Biochemist: We have two sequences, each numbered sequentially from its first residue rather than by an antibody scheme.
Target, a DUF4760 domain-containing protein from Paracoccaceae, possibly one domain of it: MSDLFSRLGSPEWQWIWAALQTFTLIGGFYFVIRQIRLAQVQNSISHLNFFREIWISPAILRARRSFNAAPVVADGEIRAHEDVMCLFFNDIGIAIRTGQVDKVHVVRFFGFFVEGYWLLMSEQIQRCRDRASDPSIYGSFERLYEIVIQENERYGLGTLTASRLGMFVKEEAALANFYLDAPA
Starting binder, a nanobody: QVQLVESGGGLVQAGGSLRLSCAASGFSVSTADSRWYRQAPGKEREWVAAIYADGGETYYADSVKGRFTISRDNAKNTVYLQMNSLKPEDTAVYYCNVSLKVTEYVYEHYWGQGTQVTVSA

Backbone model:
């Protein structure tokens, strides 16, 4: 045993120990990188679930319903339900820019709604920007819309058409009424 | 068939004036919101002014307030941008934009080709 251990420390075995050390360091770095990536995925899922919970909250559901009862009039005066919806998507757009959520997951869960509400609001927002002399109003919502359109083109998906916006508003009101009227 | 053609650009000395024209065809300018944008080399396109169909209300970017005036002539179907007290930083390609309501819910935007404005020191 002692002779075997002394030979393992000889020059002919030192490169083997160095190789083992190197593999251990590489494996350790790989493990750390993998743990960082797993934590980033979990954090992104947590932030996405936060937005999904807000999406079915009574405040958001009432705003979603209100687009049927109070159609958008493009006068540049943002109504309360319009502001609630625009801020919701603007916050998601900010979360993508800051790396808090993954844009692919946002497009898959919210893309249809981003398209619908942007198309409903785009001229109202533009008039609001003009009146305020502030082209940045709801800018992150606009960037989110651009992301959705780009991802849909990348995967060959169609866009929401103007003929579907009337149905979109009615479907949103029906869904919101279902959730708001459901027993606890 | 909606078309917008800008004209009136050119070279002018600082402190001078220019009037840009946007001749419209395929629609009446009285029924559309009209806007001017500009884009300097290496910069993003910038909103300059707007004139609305309803009531003819006008709005301006802070950088041009008091110097630029947007107007329209419904008989000539043309939108104008009167640019006074021009500065070298006003140098850009100027674009005309209109917003037309095409359905109950949808507006479409149409753009002209642009006209170059160059303001020398």
């Amino acid at each position: 045993m002692s002779d075997l251990f002394s030979r393992l420390g000889s020059p002919e075995w030192q490169w083997i120990w160095a190789a083992l050390q190197t593999f251990t360091l590489i494996g350790g770095f790989y493990f750390v990188i993998r743990q960082i990536r797993l934590a980033q995925v979990q954090n992104s899922i947590s932030h996405l679930n936060f937005f999904r919970e807000i999406w079915i909250s009574p405040a958001i559901l009432r705003a979603r319903r209100s687009f049927n009862a109070a159609p958008v009039v493009a006068d540049g005066e943002i109504r309360a339900h319009e502001d609630v919806m625009c801020l919701f998507f603007n916050d998601i757009g900010i979360a993508i820019r800051t790396g808090q959520v993954d844009k692919v997951h946002v497009v898959r869960f919210f893309g249809f709604f981003v398209e619908g509400y942007w198309l409903l609001m785009s001229e109202q927002i533009q008039r609001c920007r003009d009146r305020a002399s502030d082209p940045s109003i709801y800018g992150s919502f606009e960037r989110l819309y651009e992301i959705v359109i780009q991802e849909n083109e990348r995967y060959g998906l169609g866009t929401l058409t103007a003929s579907r916006l009337g149905m979109f508003v009615k479907e949103e009101a029906a869904l919101a009424n279902f959730y708001l009227d459901a027993p606890a | 068939q909606v078309q917008l053609v800008e004209s009136g650009g050119g070279l002018v000395q600082a402190g001078g004036s220019l009037r840009l024209s946007c001749a419209a065809s395929g629609f009446s300018v009285s029924t559309a919101d009209s806007r001017w944008y500009r884009q300097a080399p290496g910069k993003e396109r910038e909103w300059v002014a707007a004139i609305y169909a309803d009531g003819g209300e006008t709005y301006y970017a802070d950088s041009v307030k008091g110097r630029f005036t947007i107007s329209r002539d419904n008989a000539k179907n043309t939108v104008y941008l009167q640019m006074n007290s021009l500065k070298p930083e006003d140098t850009a390609v100027y674009y005309c934009n209109v917003s037309l309501k095409v359905t109950e819910y949808v507006y479409e935007h149409y753009w002209g080709q642009g006209t170059q404005v160059t303001v020398s020191a």
Where do they meet?

Structural biologist: The target offers a charged helical stretch, with Glu123, Gln126, Arg127, Asp130 and Arg131, beside a greasy patch of Leu119, Leu120, Ala162, Leu165, Gly166 and Val169. Loop residues Val72 to Ala74 and Ser133 lie at the edges. The binder's CDR1 and CDR2 mostly face the charges, while CDR3 covers the greasy patch and reaches Glu123. The structures and binding effects we discuss are all computed, not measured, and whether any design really binds is unknown.

Biochemist: The first step is Tyr59 to Glu in CDR2. What does the tyrosine do?

Structural biologist: It lies against the target's Asp130 and Arg131. The substitution is predicted to diminish binding greatly, and the model no longer places Glu59 reliably. Probably the loss of the aromatic ring, with an acid now near Asp130, is to blame. The template is unchanged.

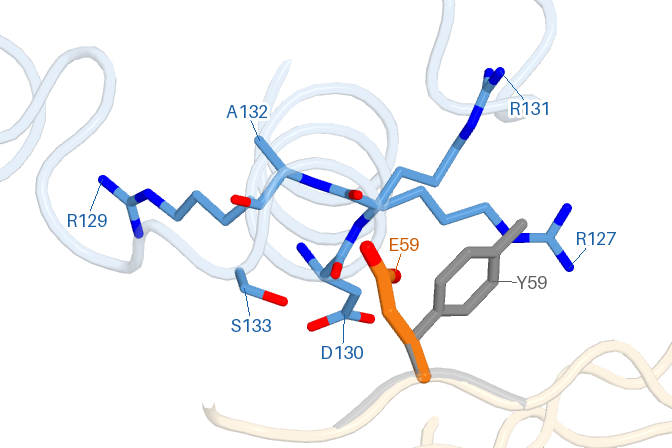
Tyr59 (gray) to Glu (orange), laid onto the earlier pose, with the target's Asp130 and Arg131 among the residues in blue. Only one of the repeated predictions is pictured each time, with dashes for its possible hydrogen bonds; the discussion ignores those that don't recur across predictions.

Biochemist: Next is Val106 to Tyr, in CDR3.

Structural biologist: Val106 makes greasy contact with the target's Ala162 and Leu165. Replacing it is expected to help. Tyr106 keeps both contacts and adds Leu119, while the neighboring Tyr105 gains Val169. A larger aromatic side chain likely covers more of the patch. Tyr106 joins the template.

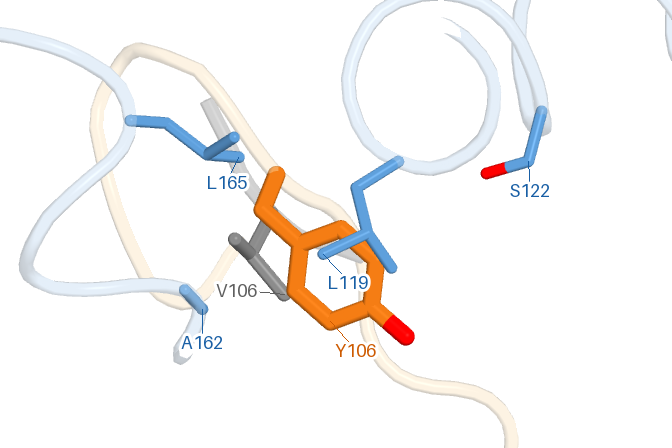
Val106 to Tyr beside the target's Leu119, Ala162 and Leu165.

Biochemist: Now Asp33 to Arg in CDR1, which reverses the charge.

Structural biologist: Asp33 forms a salt bridge with the target's Arg127 but sits uncomfortably near Glu123, another acid. The predicted effect of the swap is strongly negative, with no dependable placement for Arg33. Losing the Arg127 pairing may contribute, though Glu123 might have been expected to welcome a basic residue. Asp33 stays.

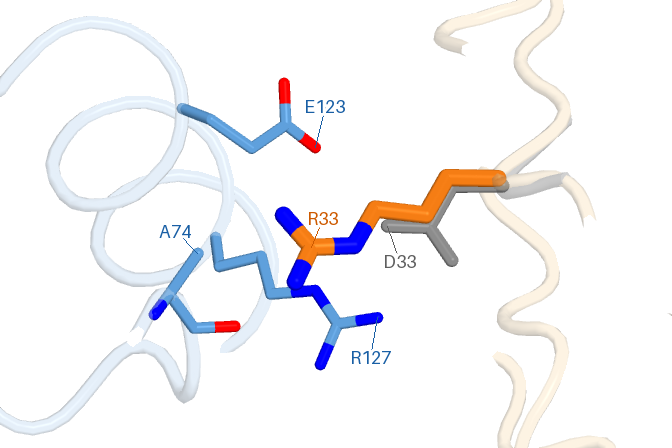
Asp33 to Arg, laid onto the earlier pose, near the target's Ala74, Glu123 and Arg127.

Biochemist: This step has three substitutions: Ala53 to Ser, Tyr106 to Val and His109 to Phe.

Structural biologist: Ala53 has no steady contact. Tyr106 covers Leu119, Ala162 and Leu165, and His109 hydrogen-bonds to the target's Glu123. Together, the changes are predicted to hurt binding badly, and the modelled interface becomes unreliable. Phenylalanine cannot replace histidine's hydrogen bond, which may matter, but the three effects cannot be separated. The template is kept.

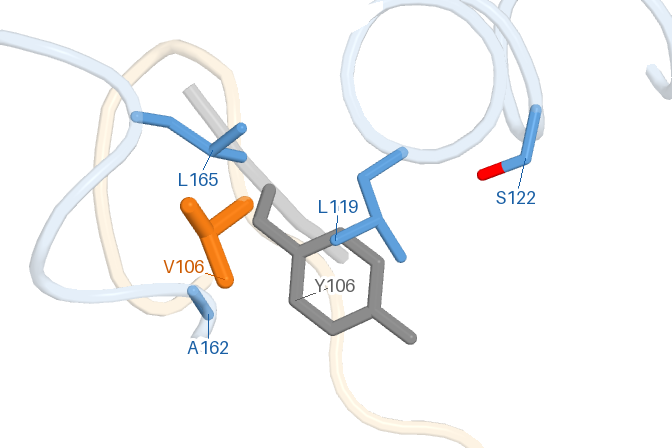
Tyr106 to Val, laid onto the earlier pose, by the target's Leu119, Ala162 and Leu165.

Biochemist: What about Arg35 to Glu, Tyr105 to Ala and Tyr106 to Leu together?

Structural biologist: Arg35, in CDR1, bridges the target's Glu123 and Asp130 and lies along Gln126, despite having Arg127 nearby. Tyr105 covers Leu120, Leu165, Gly166 and Val169; Tyr106 has the contacts just described. The trio is expected to hurt severely, leaving none of the new residues confidently placed. Glu35 would face two acids, a likely problem, but no single change can be blamed. All three original residues remain.

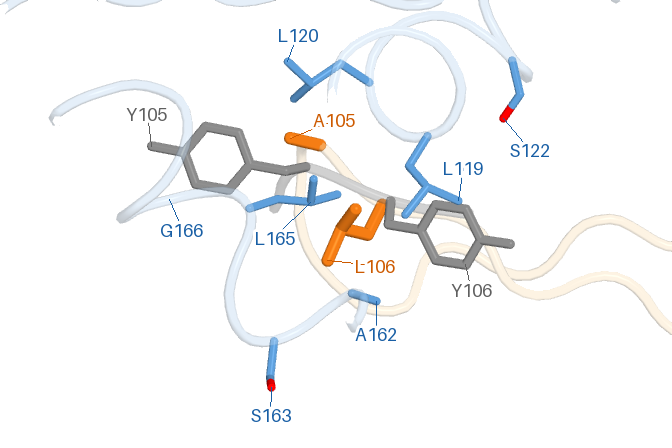
Tyr105 to Ala and Tyr106 to Leu, laid onto the earlier pose, near the target's Leu120, Ala162 and Leu165.

Biochemist: Then Tyr52 to Glu, alone, in CDR2.

Structural biologist: Tyr52 lies against the target's Arg127 and Asp130 and hydrogen-bonds to Asp130 and to the backbone of Arg127. A large drop in binding is predicted, and the modelled contacts can no longer be trusted. Glutamate lacks the ring and brings a negative charge toward Asp130, a plausible cause. Tyr52 is retained.

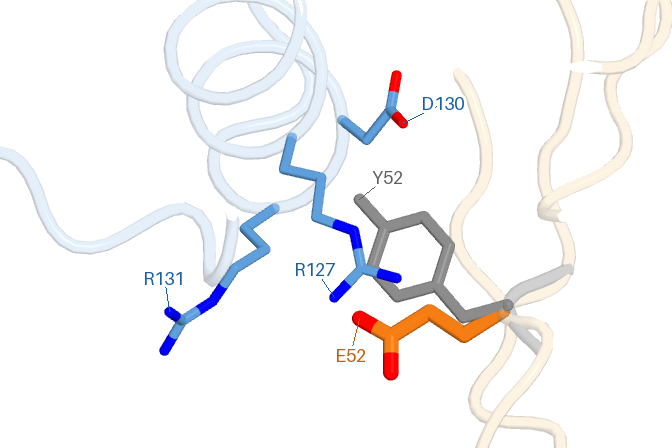
Tyr52 to Glu, laid onto the earlier pose, near the target's Arg127 and Asp130.

Biochemist: The following step combines Tyr59 to Trp, Tyr105 to His and Tyr106 to Asp.

Structural biologist: Tyr59 touches Asp130 and Arg131, while the other two tyrosines cover the greasy patch. The predicted effect is negative, though this interface is still modelled. Trp59 keeps both contacts. His105 loses Gly166 and Val169, and Asp106 loses Leu119. At the edge, the binder's Asp62 gains a backbone hydrogen bond to the target's Ser133 as Lys65 loses its own. Polar replacements probably suit the greasy patch less well, but the shares are unknown. The template does not change.

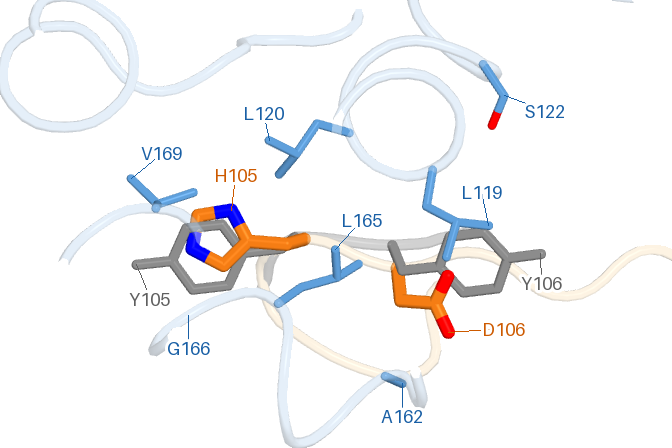
Tyr105 to His and Tyr106 to Asp against the target's Leu119, Leu120, Leu165 and Val169.

Biochemist: Next, Ser99 to Arg in CDR3.

Structural biologist: Ser99 hydrogen-bonds to the target's Glu123. The substitution is expected to hurt greatly, even though Arg99 forms a salt bridge with Glu123, touches Gln126 and hydrogen-bonds to the backbone of Ser122. His109 loses its hydrogen bond to Glu123, but the contacts alone don't explain so large a penalty. Ser99 stays.

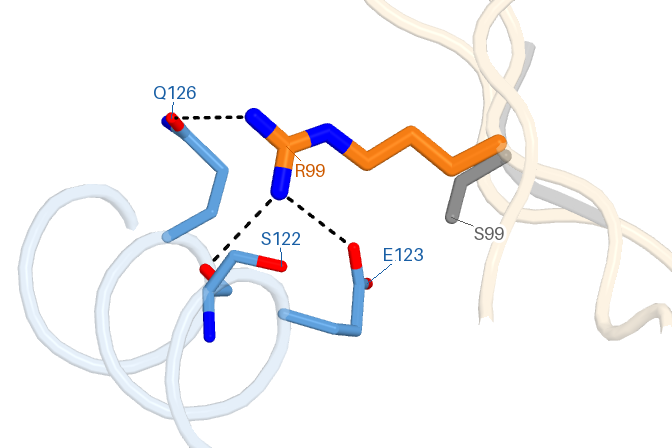
Ser99 to Arg beside the target's Ser122, Glu123 and Gln126.

Biochemist: And Val29 to Leu, Asp33 to Asn and Tyr105 to Asp?

Structural biologist: Val29 has no steady contact, Asp33 pairs with Arg127, and Tyr105 covers Leu120, Leu165, Gly166 and Val169. Predicted binding falls sharply, with no trustworthy arrangement for the new side chains. A charged Asp105 is likely a poor fit for that greasy surface, but the result belongs to the whole trio. It is not carried forward.

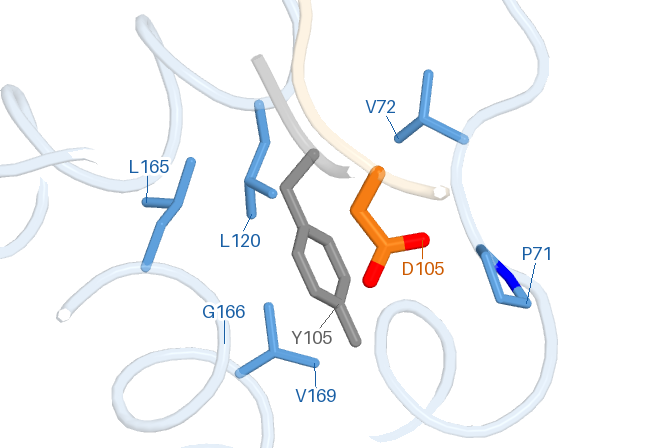
Tyr105 to Asp near the target's Leu120, Leu165, Gly166 and Val169.

Biochemist: Consider Arg35 to Pro, Asp54 to Glu and Tyr107 to Ser.

Structural biologist: Arg35 bridges Glu123 and Asp130, Asp54 in CDR2 bridges Arg127, and Tyr107 in CDR3 lies against Ala74 and Glu123. This combination is predicted to diminish binding greatly, and its interface is not confidently modelled. Proline cannot supply Arg35's charge, which may contribute, although the other changes are not isolated. The template holds.

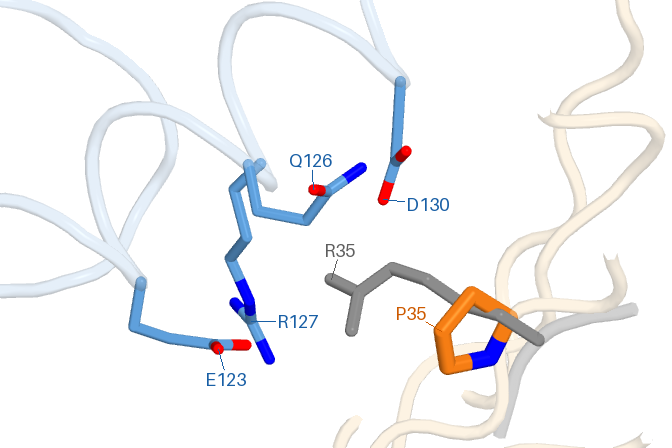
Arg35 to Pro, laid onto the earlier pose, facing the target's Glu123, Gln126 and Asp130.

Biochemist: Asp54 to Glu returns, now with Thr103 to Asn and His109 to Arg.

Structural biologist: Asp54 pairs with Arg127, Thr103 only grazes Ala162, and His109 hydrogen-bonds to Glu123. Together they are predicted to boost binding. Glu54 preserves the salt bridge, and Asn103 hydrogen-bonds to the backbone of the target's Ala162. Arg109 forms a salt bridge with Glu123 and hydrogen-bonds to the backbone of Ser122. Added polar and charged pairing may explain the gain, without showing which substitution matters most. All three enter the template.

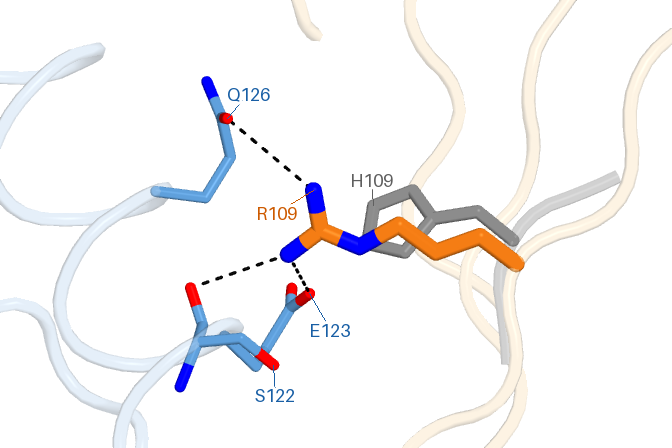
His109 to Arg beside the target's Ser122, Glu123 and Gln126.

Biochemist: With that template, try Arg35 to Gly, Tyr52 to His and Tyr107 to Pro.

Structural biologist: Arg35 pairs with Glu123 and Asp130, Tyr52 contacts Arg127 and Asp130, and Tyr107 touches Ala74 and Glu123. The predicted effect is strongly negative, with the new residues left without a reliable placement. Glycine has no side chain to replace arginine's interactions, one likely factor among three changes. None is kept.

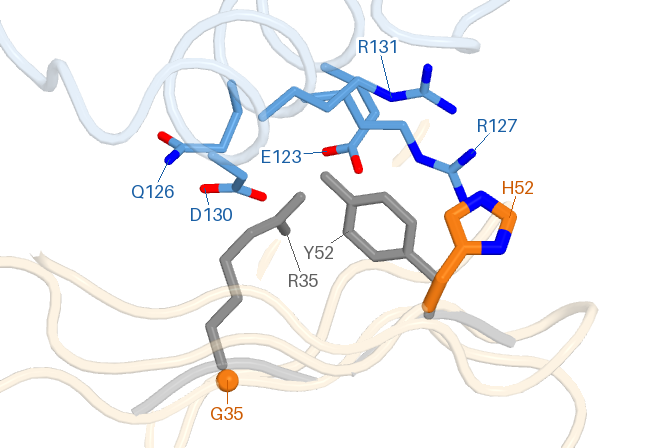
Arg35 to Gly and Tyr52 to His, laid onto the earlier pose, near the target's Glu123, Arg127 and Asp130.

Biochemist: What of Tyr59 to Asn, Tyr105 to Arg and Tyr107 to Thr?

Structural biologist: The three tyrosines touch, in turn, Asp130 with Arg131, the greasy patch around Leu120 and Leu165, and Ala74 with Glu123. Their joint replacement is expected to hurt badly, and the model cannot settle the interface. Losing three aromatic rings is a reasonable explanation, but not one that ranks the positions. The tyrosines remain.

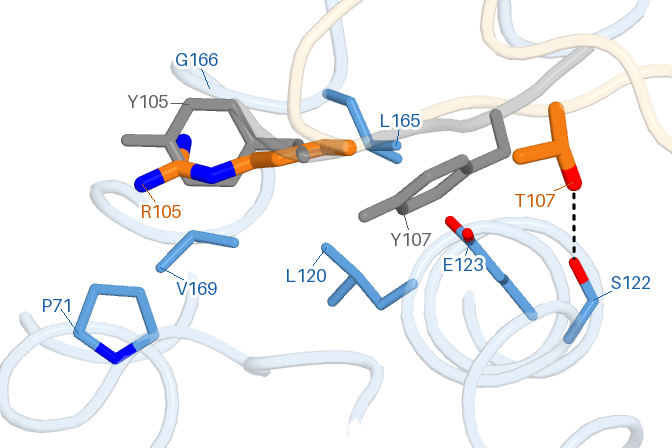
Tyr105 to Arg and Tyr107 to Thr near the target's Leu120, Glu123 and Leu165.

Biochemist: Asp33 to Arg comes back, joined by Ala53 to Ser and Arg109 to Lys.

Structural biologist: Asp33 pairs with Arg127 near the unfavorable Glu123, Ala53 has no steady contact, and Arg109 bonds with Glu123 and the Ser122 backbone. This time, the substitutions are expected to help. Arg33 bridges Glu123, touches Ala74 and hydrogen-bonds to its backbone, though Arg127 is close by. The binder's Glu57 now pairs with Arg127. Lys109 keeps the Glu123 salt bridge but not the Ser122 bond, and Ser53 remains without steady contact. Opposite charge at Glu123 probably favors Arg33, but the contacts don't establish why it fares better here than alone. The template takes all three.

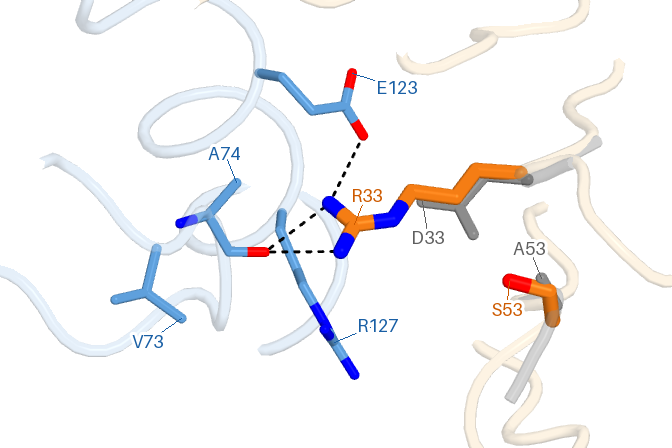
Asp33 to Arg and Ala53 to Ser near the target's Ala74, Glu123 and Arg127.

Biochemist: Next come Arg35 to Asn, Tyr52 to Val and Lys109 to Glu.

Structural biologist: Arg35 bridges Glu123 and Asp130, Tyr52 contacts Arg127 and Asp130, and Lys109 bridges Glu123. Binding is predicted to weaken greatly, with no confident position for the replacements. Glu109 would set an acid against Glu123, a likely handicap, though the other two changes may matter as much. The template stays put.

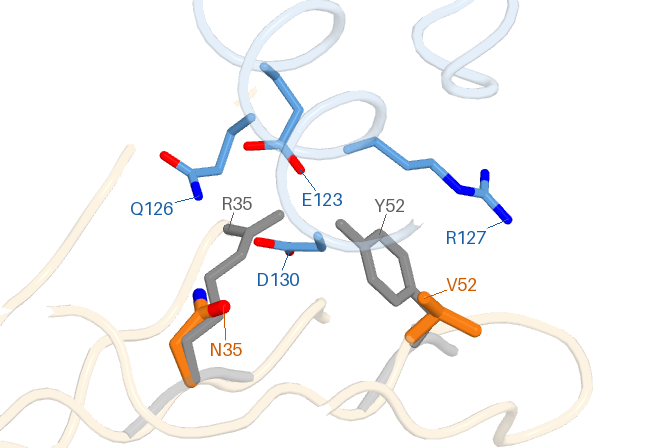
Arg35 to Asn and Tyr52 to Val, laid onto the earlier pose, near the target's Glu123, Arg127 and Asp130.

Biochemist: Arg35 to Leu tests that position alone.

Structural biologist: Arg35 holds salt bridges to Glu123 and Asp130 and lies along Gln126. The substitution is expected to hurt severely. Leu35 only skims Asp130; Arg33 picks up a salt bridge there but loses its contacts with Ala74 and its packing against Glu123. Leucine has no charge to offer the two acids, the likeliest reason. Arg35 is kept.

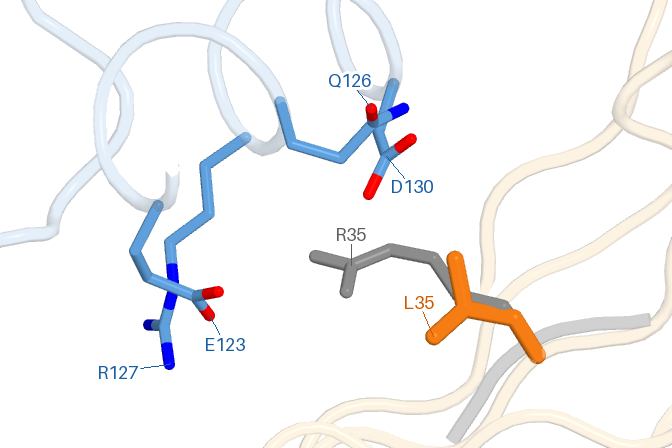
Arg35 to Leu facing the target's Glu123, Gln126 and Asp130.

Biochemist: And Tyr52 to Lys, Glu57 to Asp and Ser99 to Asp?

Structural biologist: Tyr52 contacts Arg127 and Asp130, Glu57 pairs with Arg127, and Ser99 hydrogen-bonds to Glu123. As a set, they are predicted to diminish binding greatly, and the interface loses its confident placement. Asp99 would bring like charge to Glu123, a possible cause, but the set cannot be untangled. The template is unaltered.

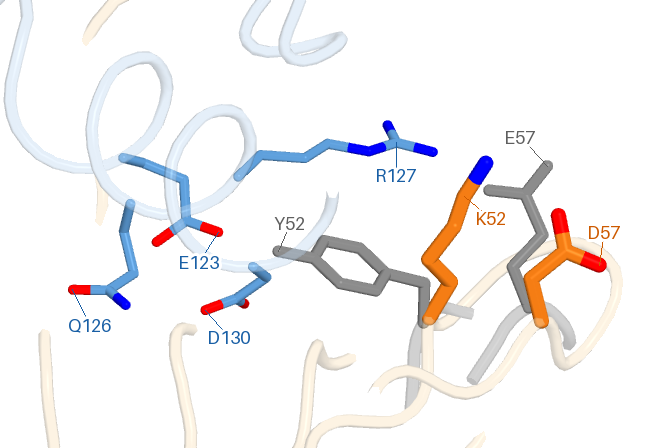
Tyr52 to Lys and Glu57 to Asp, laid onto the earlier pose, near the target's Arg127 and Asp130.

Biochemist: Which design is best overall?

Structural biologist: The one completed by Arg33, Ser53 and Lys109, which also carries Glu54, Asn103 and Tyr106. Its predicted gain over the start is large.
Best design: QVQLVESGGGLVQAGGSLRLSCAASGFSVSTARSRWYRQAPGKEREWVAAIYSEGGETYYADSVKGRFTISRDNAKNTVYLQMNSLKPEDTAVYYCNVSLKVNEYYYEKYWGQGTQVTVSA

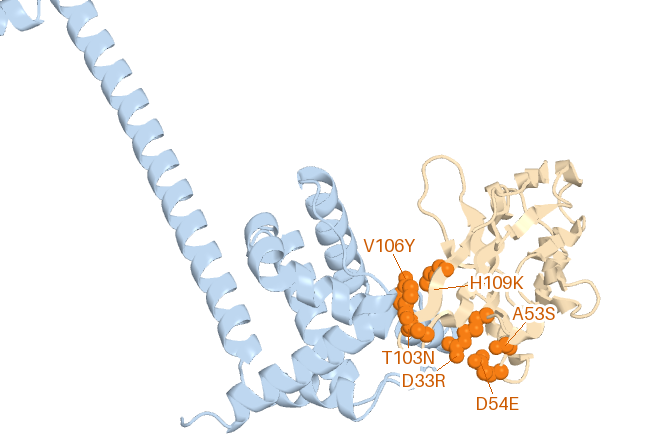
The whole complex, target pale blue and binder pale orange, with side chains that differ from the start as orange spheres.

Biochemist: What does this target want from a binder?

Structural biologist: The predictions favor a basic residue at 35 for Glu123 and Asp130; leucine alone there is costly. They favor tyrosine at 52, and an aromatic at 59, where tryptophan keeps the contacts but has not been tested alone. Glutamate alone fails at either position. Over the greasy patch, Tyr106 improves on valine by itself. Tyr105 also looks valuable, as does Tyr107 beside Ala74 and Glu123, though both are replaced only within losing combinations.

Near Glu123, small Ser99 is preferred to arginine, so extra charge pairing is no guarantee. Arginine or lysine at 109 appears in favorable combinations, as does Asn103 by Ala162. Arg33 depends on context: it hurts alone in an earlier template but helps later alongside other changes. An acid in CDR2 can pair with Arg127, though its separate value is untested. The predictions advise against acids facing Glu123 or Asp130, and against trading the greasy patch's aromatics for small or charged residues, with the caution that most of those trades are tested in groups.